Designing a minibinder against a bacterial response regulator

How can a small helical protein grip a surface where oily side chains lie among charged groups and exposed backbone? It has to cover the nonpolar parts while offering partners to the polar groups it takes out of water. The target posing this problem is a bacterial two-component system response regulator. All structures and binding outcomes here are computed predictions, not laboratory measurements.

The target sequence is: MTELPIDENTPRILIVEDEPKLGQLLIDYLRAASYAPTLINHGDKVLPYVRQTPPDLILLDLMLPGTDGLTLCREIRRFSDIPIVMVTAKIEEIDRLLGLEIGADDYICKPYSPREVVARVKNHFAPL

The starting binder, 64 residues long, is: SERLLRAYPGVLVTLLKRKAAISREMAKKIAKRFEEHPEAFEKILKMNGLTAEEAKEYLKKQIQ

The predicted pose of the binder on its target:
């Protein structure tokens, strides 16, 4: 299988997920869908990365070691409108986060299939 | 806000795909937003292989 070329027009997807097996699975599926994924597995590394190398979309797990996803979403919104898709463990977390108006653009709950995540990413890049 | 307008339809997609059981209060919030912005919800539902009818039936059952 030939790996697809990555250039400046390839949408860059930041995956923030601390479970290595899930992170790698998302990388594989997103790359196969012609995106350029990057994985960060610790919350403390996210803000410096986003400021320095802004991605085109962020898949942001709520529960992370270090700085958590709620805090990260709020901090990113202080300087960026990059689409953020929150990933939660429980449906109740989605209701709570919507009520807090943290600024995320979409919410997905675990367990999910990688195909579902790729489809939601595509929705954010779909032409009108 | 405009993000909430986009976020609520995506949440409904997530709930439908999961066949989630949600609180009556959460279902009412989503149903209200759907009634206020039917075209936005229908567009996002269709992009994800779902129909407005499925979504309305789901919400009605959660509210009961």
């Amino acid at each position: 299988m030939t790996e697809l070329p990555i250039d400046e027009n390839t949408p860059r997807i930041l995956i923030v997920e601390d479970e290595p097996k899930l992170g790698q699975l998302l990388i594989d599926y997103l790359r196969a869908a012609s995106y350029a994924p990057t994985l960060i597995n610790h919350g403390d590394k996210v803000l410096p990365y986003v400021r320095q190398t802004p991605p085109d979309l962020i898949l942001l797990d709520l529960m992370l070691p270090g700085t958590d996803g709620l805090t990260l979403c709020r901090e990113i919104r202080r300087f960026s409108d990059i689409p953020i898709v929150m990933v939660t463990a429980k449906i109740e977390e989605i209701d709570r986060l919507l009520g807090l108006e943290i600024g995320a653009d979409d919410y997905i709950c675990k367990p999910y299939s990688p195909r579902e995540v790729v489809a939601r990413v595509k929705n954010h890049f779909a032409p009108l | 806000s405009e993000r909430l307008l986009r976020a609520y339809p995506g949440v409904l997609v997530t709930l439908l795909k999961r066949k989630a059981a949600i609180s009556r209060e959460m279902a009412k919030k989503i149903a209200k937003r759907f009634e206020e912005h039917p075209e936005a919800f229908e567009k996002i539902l269709k992009m994800n292989g779902l129909t407005a009818e499925e979504a309305k039936e789901y919400l009605k059952k959660q509210i009961q």

The binder's first helix supplies most of the starting contacts, with others from a loop and the second and third helices. Each trial makes one or more replacements in the incumbent, the best design so far.

What happens when R3Y, L4I and V11Y enter the first helix together? Predicted binding is greatly reduced, and the starting design stays. Binder R3 had formed salt bridges with target D81 and D105, L4 had rested on target E101, and V11 had met target I94, L98 and Y107. The variant cannot be placed reliably on the target, so its contacts are unknown and no single replacement can be blamed.

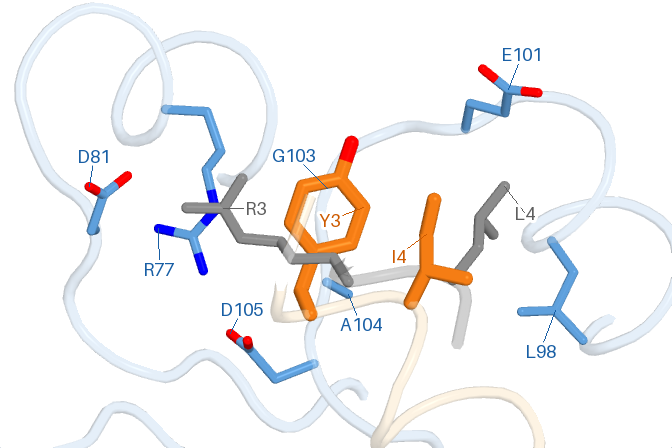
R3Y and L4I, with old side chains in gray, new ones in orange, and target residues including D81, E101 and D105 in blue. Dashes in these pictures mark polar contacts in a single prediction; the text counts only contacts that most of the models share.

How does R18H, also in the first helix, fare? It is predicted to improve binding and joins the incumbent. The arginine hydrogen-bonded to the backbone of target C109 and leaned on P111. Histidine bonds to the backbone of both and lies against I91, C109 and P111. Its compact ring probably suits a spot that offers backbone partners beside nonpolar surface.

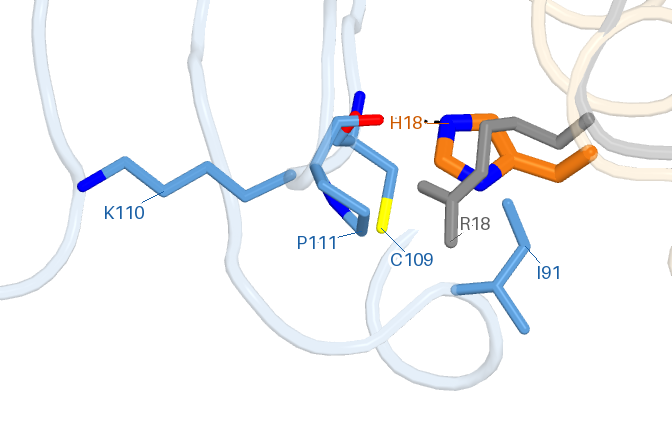
R18H beside target I91, C109 and P111.

What does R3I do in the same helix? It is computed to be strongly unfavorable and is dropped. Isoleucine finds no lasting contact, whereas arginine lay along target G103 and A104 and paired with D81 and D105. Those acids appear to make a positive charge worthwhile, even with target R77 nearby.

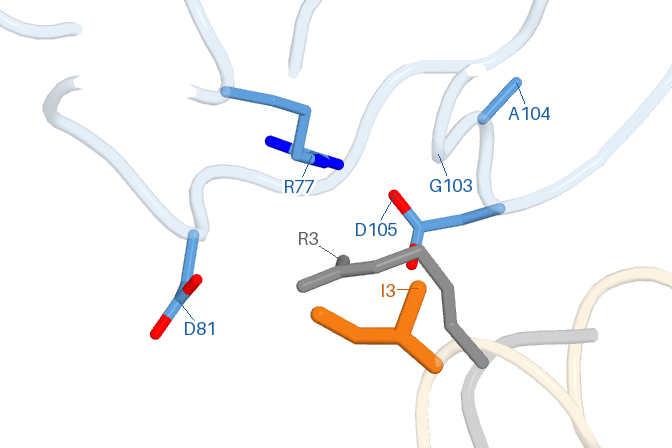
R3I with target R77, D81 and D105.

What follows from A7G and K17Y in the first helix, with M26I in the second? The predicted effect is strongly negative, and none is kept. G7 only grazes the target, Y17 settles against target E116, and residue 26 shifts from target D95 to L98. Binder R3 and V11 both lose contacts, but the cause cannot be assigned to one replacement.

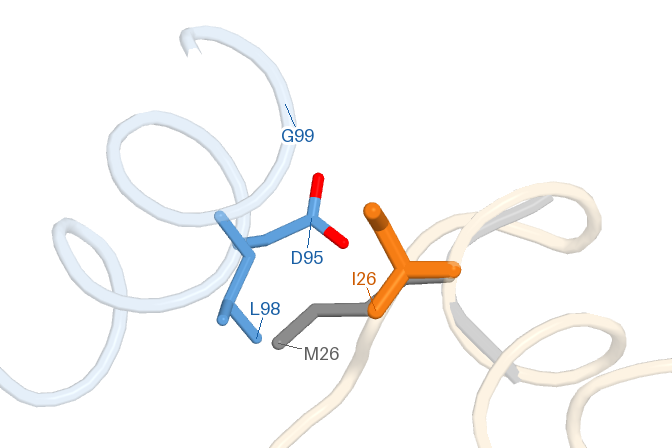
M26I near target D95 and L98, with the old binder laid onto the new pose.

What if binder V11 alone changes, as V11L? Predicted binding falls sharply, so valine stays. Leucine still meets target I94 and L98 but loses Y107. Since both side chains are hydrophobic, shape is the likely issue, although so small a contact change hardly explains so large a drop.

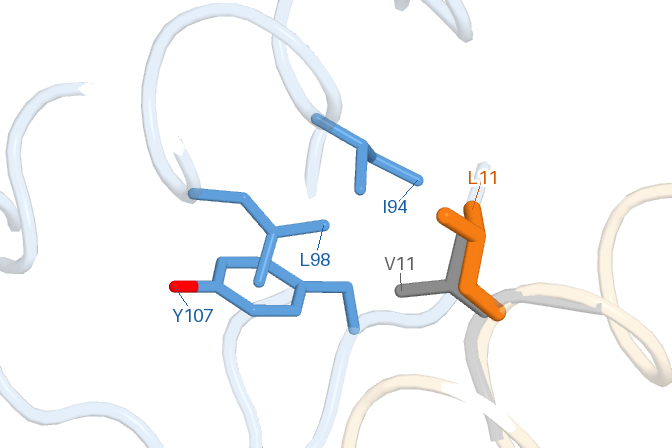
V11L among target I94, L98 and Y107.

How does the first helix take a new charge through T14E? This is predicted to impair binding severely and is discarded. Threonine hydrogen-bonded to target R120 and the backbone of Y107. Glutamate gains a salt bridge to R120 and a bond to the C109 backbone, but binder G10 and V13 lose R120, and H18 loses its own bond to C109. The longer side chain seems to gain partners at its neighbors' expense.

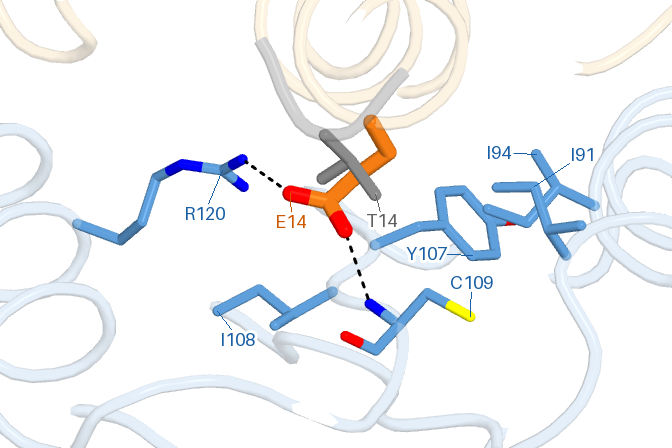
T14E with target Y107, C109 and R120.

What comes of G10Y in the first helix, alongside K43Y and I44H in the third? Predicted binding is essentially unchanged, and the incumbent stands. Y10 keeps the backbone hydrogen bond to target R120 and reaches D106 and H124, while H44 meets target N123 and Y43 brushes it. Binder R3, Y8 and V11 give up contacts, so gains and losses may cancel.

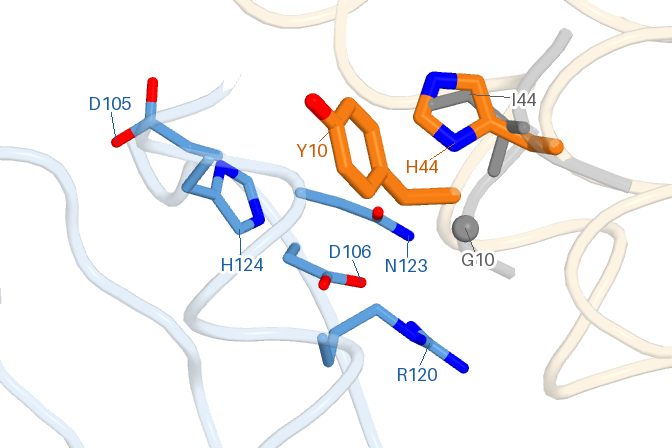
G10Y and I44H near target D106, R120, N123 and H124.

And A7G by itself? It is computed to be highly unfavorable, so alanine remains. Alanine made only glancing contacts, while glycine forms a backbone-to-backbone hydrogen bond with target D105. Meanwhile binder V11 loses target I94 and V13 loses target R120. Removing the methyl group may reseat the helix or make it less stable.

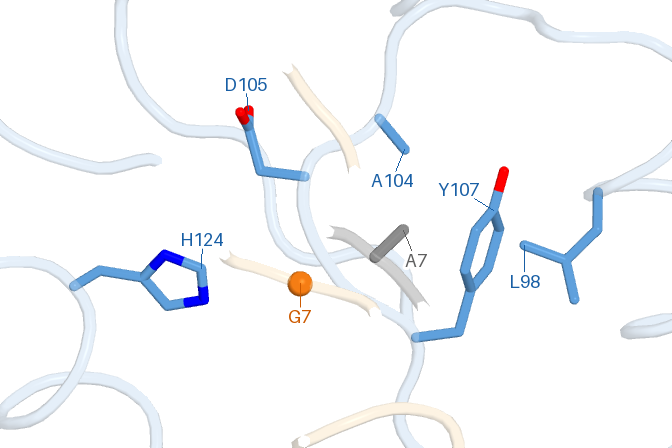
A7G beside target A104, D105 and Y107.

Does a larger residue there, A7H, behave differently? Its predicted effect is also strongly negative, and it is set aside. Histidine bonds to the backbone of target A104 and D105, but binder R3 leaves target G103 and A104, and Y8 leaves target L98. With both a smaller and a larger residue faring poorly, alanine looks like a well-sized spacer.

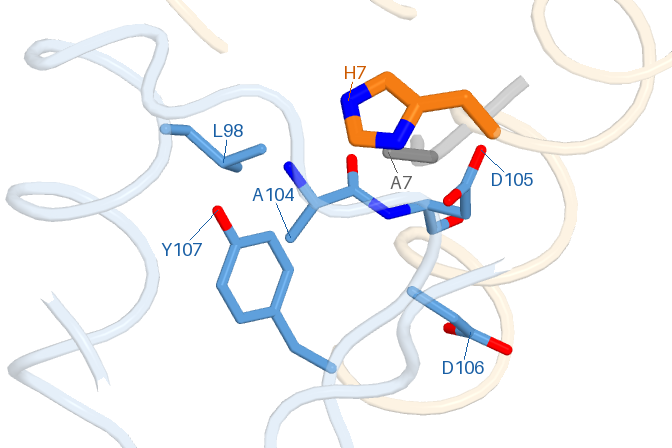
A7H with target L98, A104 and D105.

What about one replacement in each helix, H18N, M26L and M47E? Predicted binding stays about level, and none is adopted. N18 retains target I91 but lacks histidine's bonds to the target backbone. L26 adds target L98 to its D95 contact, and E47 hydrogen-bonds to target N123, which methionine simply rested against. These changes may offset one another.

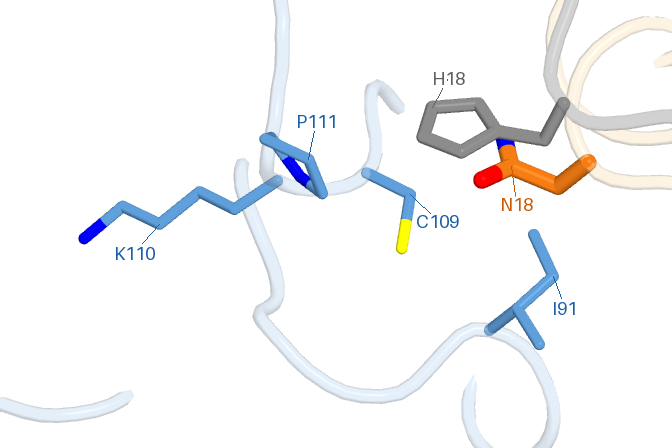
H18N near target I91, C109 and P111.

How does an aromatic ring fare in V11F? Predicted binding is improved, and F11 joins H18 in the incumbent. Phenylalanine gives up target Y107, keeps I94 and L98, and extends to I91 and D95. Leucine also lost Y107 but gained nothing, so broader coverage of this target helix is a plausible explanation. The earlier tyrosine came with other replacements and was no clean test of a ring.

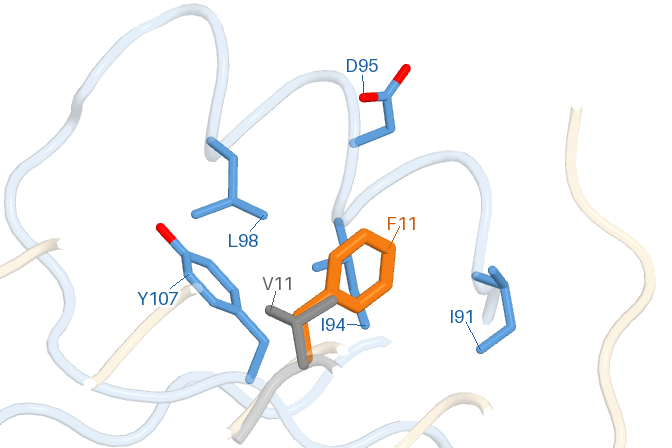
V11F with target I91, I94, D95 and L98.

What does M47Q do in the third helix? It is predicted to impair binding, and methionine stays. Either side chain lies against target N123, but with glutamine, binder R6 loses its bonds to the backbone of target N123 and A126, and I44 loses target L128. The cost may therefore be indirect, a loosening around the target's C-terminal end.

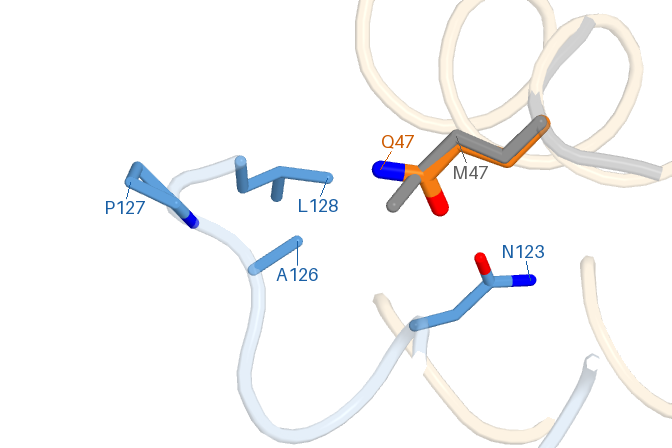
M47Q beside target N123, A126 and L128.

Does shortening a binder loop residue with I22V matter? The predicted effect is about neutral, and the replacement is not kept. Isoleucine skims target I91, and valine skims D95. Binder S23 gains a hydrogen bond to target D95 as K29 loses its salt bridge there, which may be a roughly even trade.

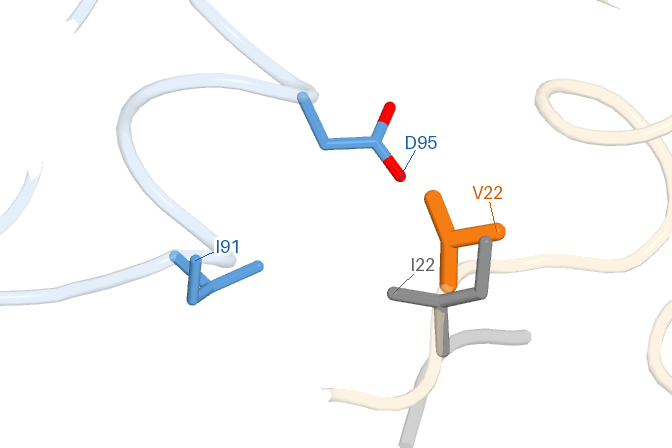
I22V near target I91 and D95.

What happens when G10V adds a branched side chain to the first helix? Predicted binding is much reduced, so glycine stays. The backbone bond to target R120 survives, and valine adds contact with target D106 and Y107. The contacts do not explain the loss, though crowding against the target's strand is possible.

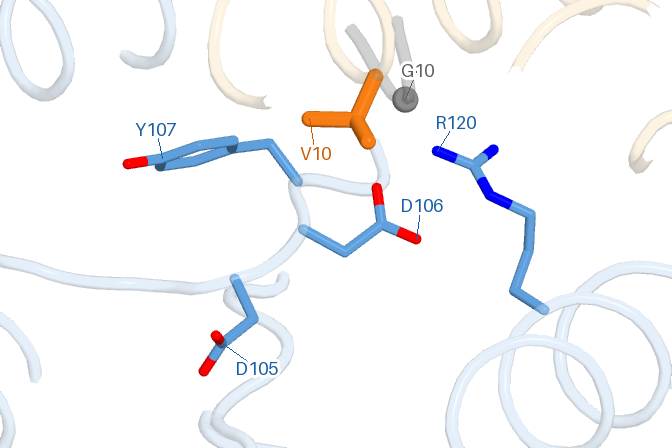
G10V with target D106, Y107 and R120.

What results from combining P9I in the first helix, I22V in the loop and K28L in the second helix? The set is computed to be favorable, and all three enter the incumbent. Positions 9 and 28 have no persistent target contact before or after, and residue 22 again moves from skimming target I91 to skimming D95. Elsewhere, binder E2, L4 and R6 gain contacts while L15, K29 and K43 lose some. Removing a proline might steady the helix, but that is untested, and only I22V has been tried alone, to little effect.

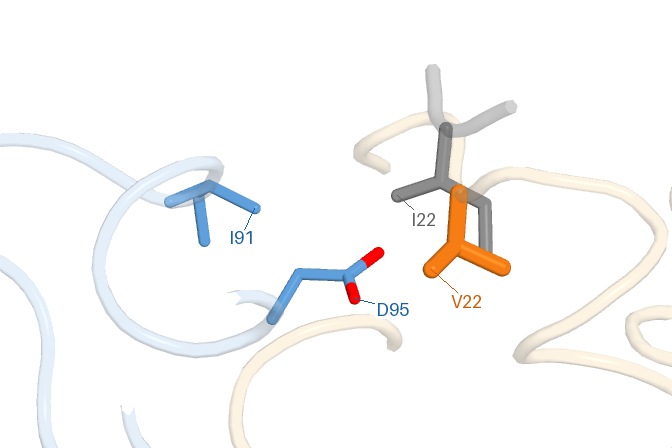
I22V with target I91 and D95.

How does G10Y fare alone on this incumbent? It is predicted to impair binding greatly and is rejected. Tyrosine keeps the backbone bond to target R120 and spreads over D106, R120, N123 and H124, but binder R6 loses its bonds to the target backbone and L5 loses target L128. The ring may displace these neighbors. Its earlier tolerance, with different companions on a different incumbent, suggests that context matters.

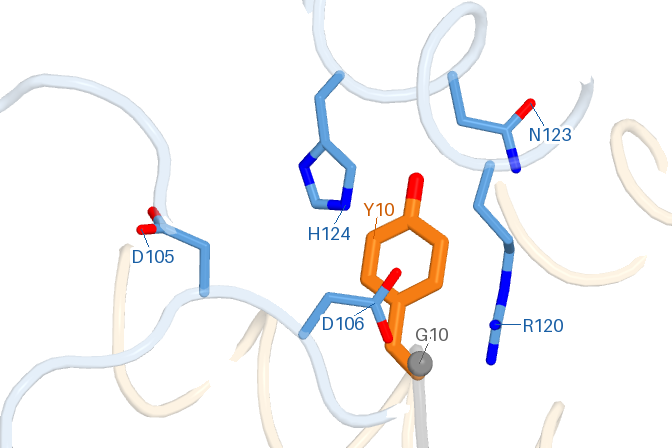
G10Y among target D106, R120, N123 and H124.

What does M47Q do against the current background? This time predicted binding is about unchanged, and methionine is retained. M47 now rests on target A126, while glutamine only brushes A119 and N123. Binder R6 keeps its bonds to the target backbone, which may be why the earlier penalty does not recur.

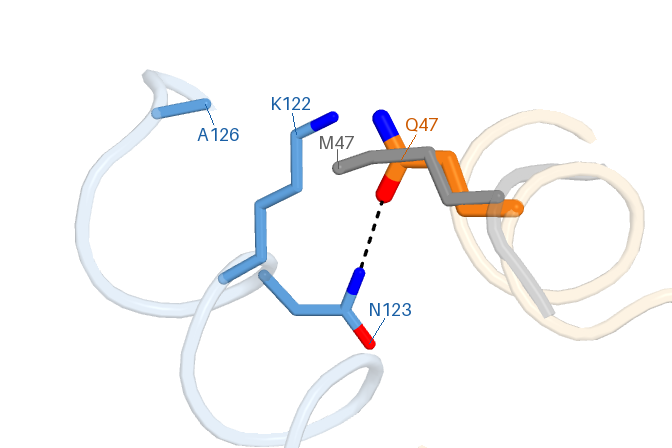
M47Q near target K122, N123 and A126.

What about a small polar side chain in the first helix, G10N? The predicted effect is strongly negative, and glycine stays. Asparagine preserves the backbone bond to target R120, bonds to the D105 backbone and touches D106. Yet binder L5 loses target L128, and R6 loses contacts with target N123 and H124, suggesting a disturbance like that from tyrosine alone.

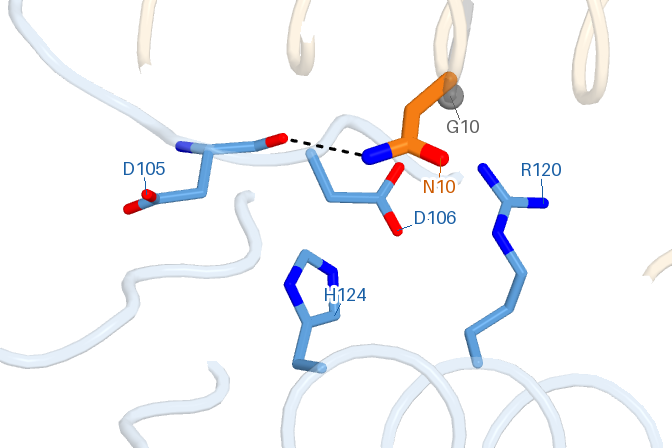
G10N beside target D105, D106 and R120.

Does V13L, in the same helix, shift anything? Predicted binding is much the same, so the incumbent holds. Valine and leucine both lie against target R120, and the extra carbon appears to find nothing new.

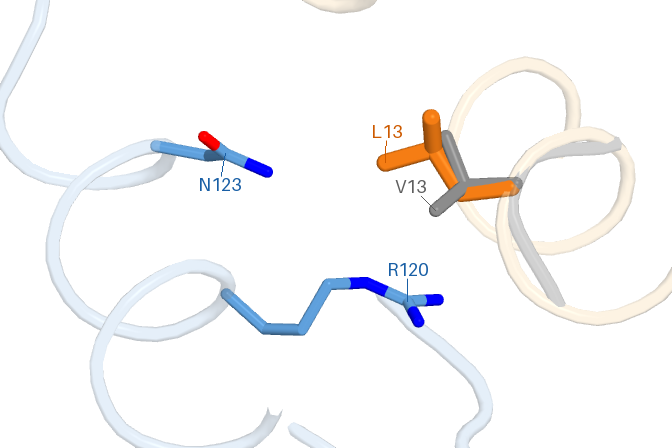
V13L with target R120 and N123.

The best design overall carries P9I, V11F, R18H, I22V and K28L. Its predicted binding is greatly improved over the start, and its interface is modelled with confidence.

Its sequence is: SERLLRAYIGFLVTLLKHKAAVSREMALKIAKRFEEHPEAFEKILKMNGLTAEEAKEYLKKQIQ

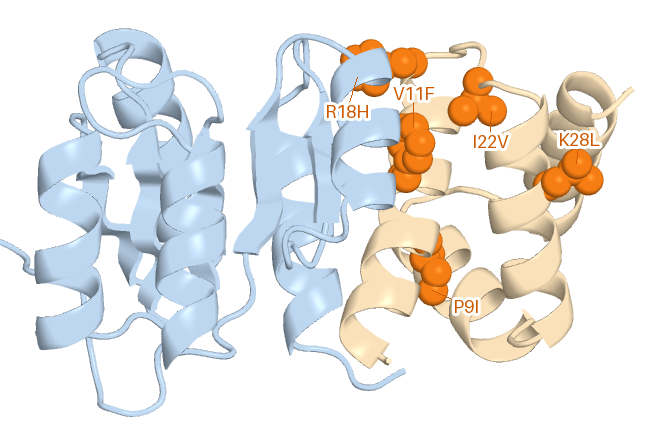
The final complex, with the target in pale blue, the binder in pale orange and side chains that differ from the start as orange spheres.

What, then, does this target want from a binder? The predictions favor an interface carried by the first helix. Arginine at position 3 pairs with target D81 and D105, and phenylalanine at 11 covers the patch formed by target I91, I94 and L98. Threonine at 14 bonds to target R120 and the Y107 backbone. Histidine at 18 bonds to the backbone of target C109 and P111, although asparagine is tolerated in one combination. Among these anchors, the predictions prefer alanine at 7 and glycine at 10. Binder R6 and the third helix hold the target's C-terminal end, with methionine the safer choice at 47, while positions 13 and 22 accept similar aliphatic residues. I9 and L28 are supported only as part of a set.

The predictions argue against isoleucine at 3, glycine or histidine at 7, a side chain added on its own at 10, leucine at 11 and glutamate at 14. Several of these make attractive new contacts while their neighbors lose established ones, so a replacement is best judged by what happens along the whole interface.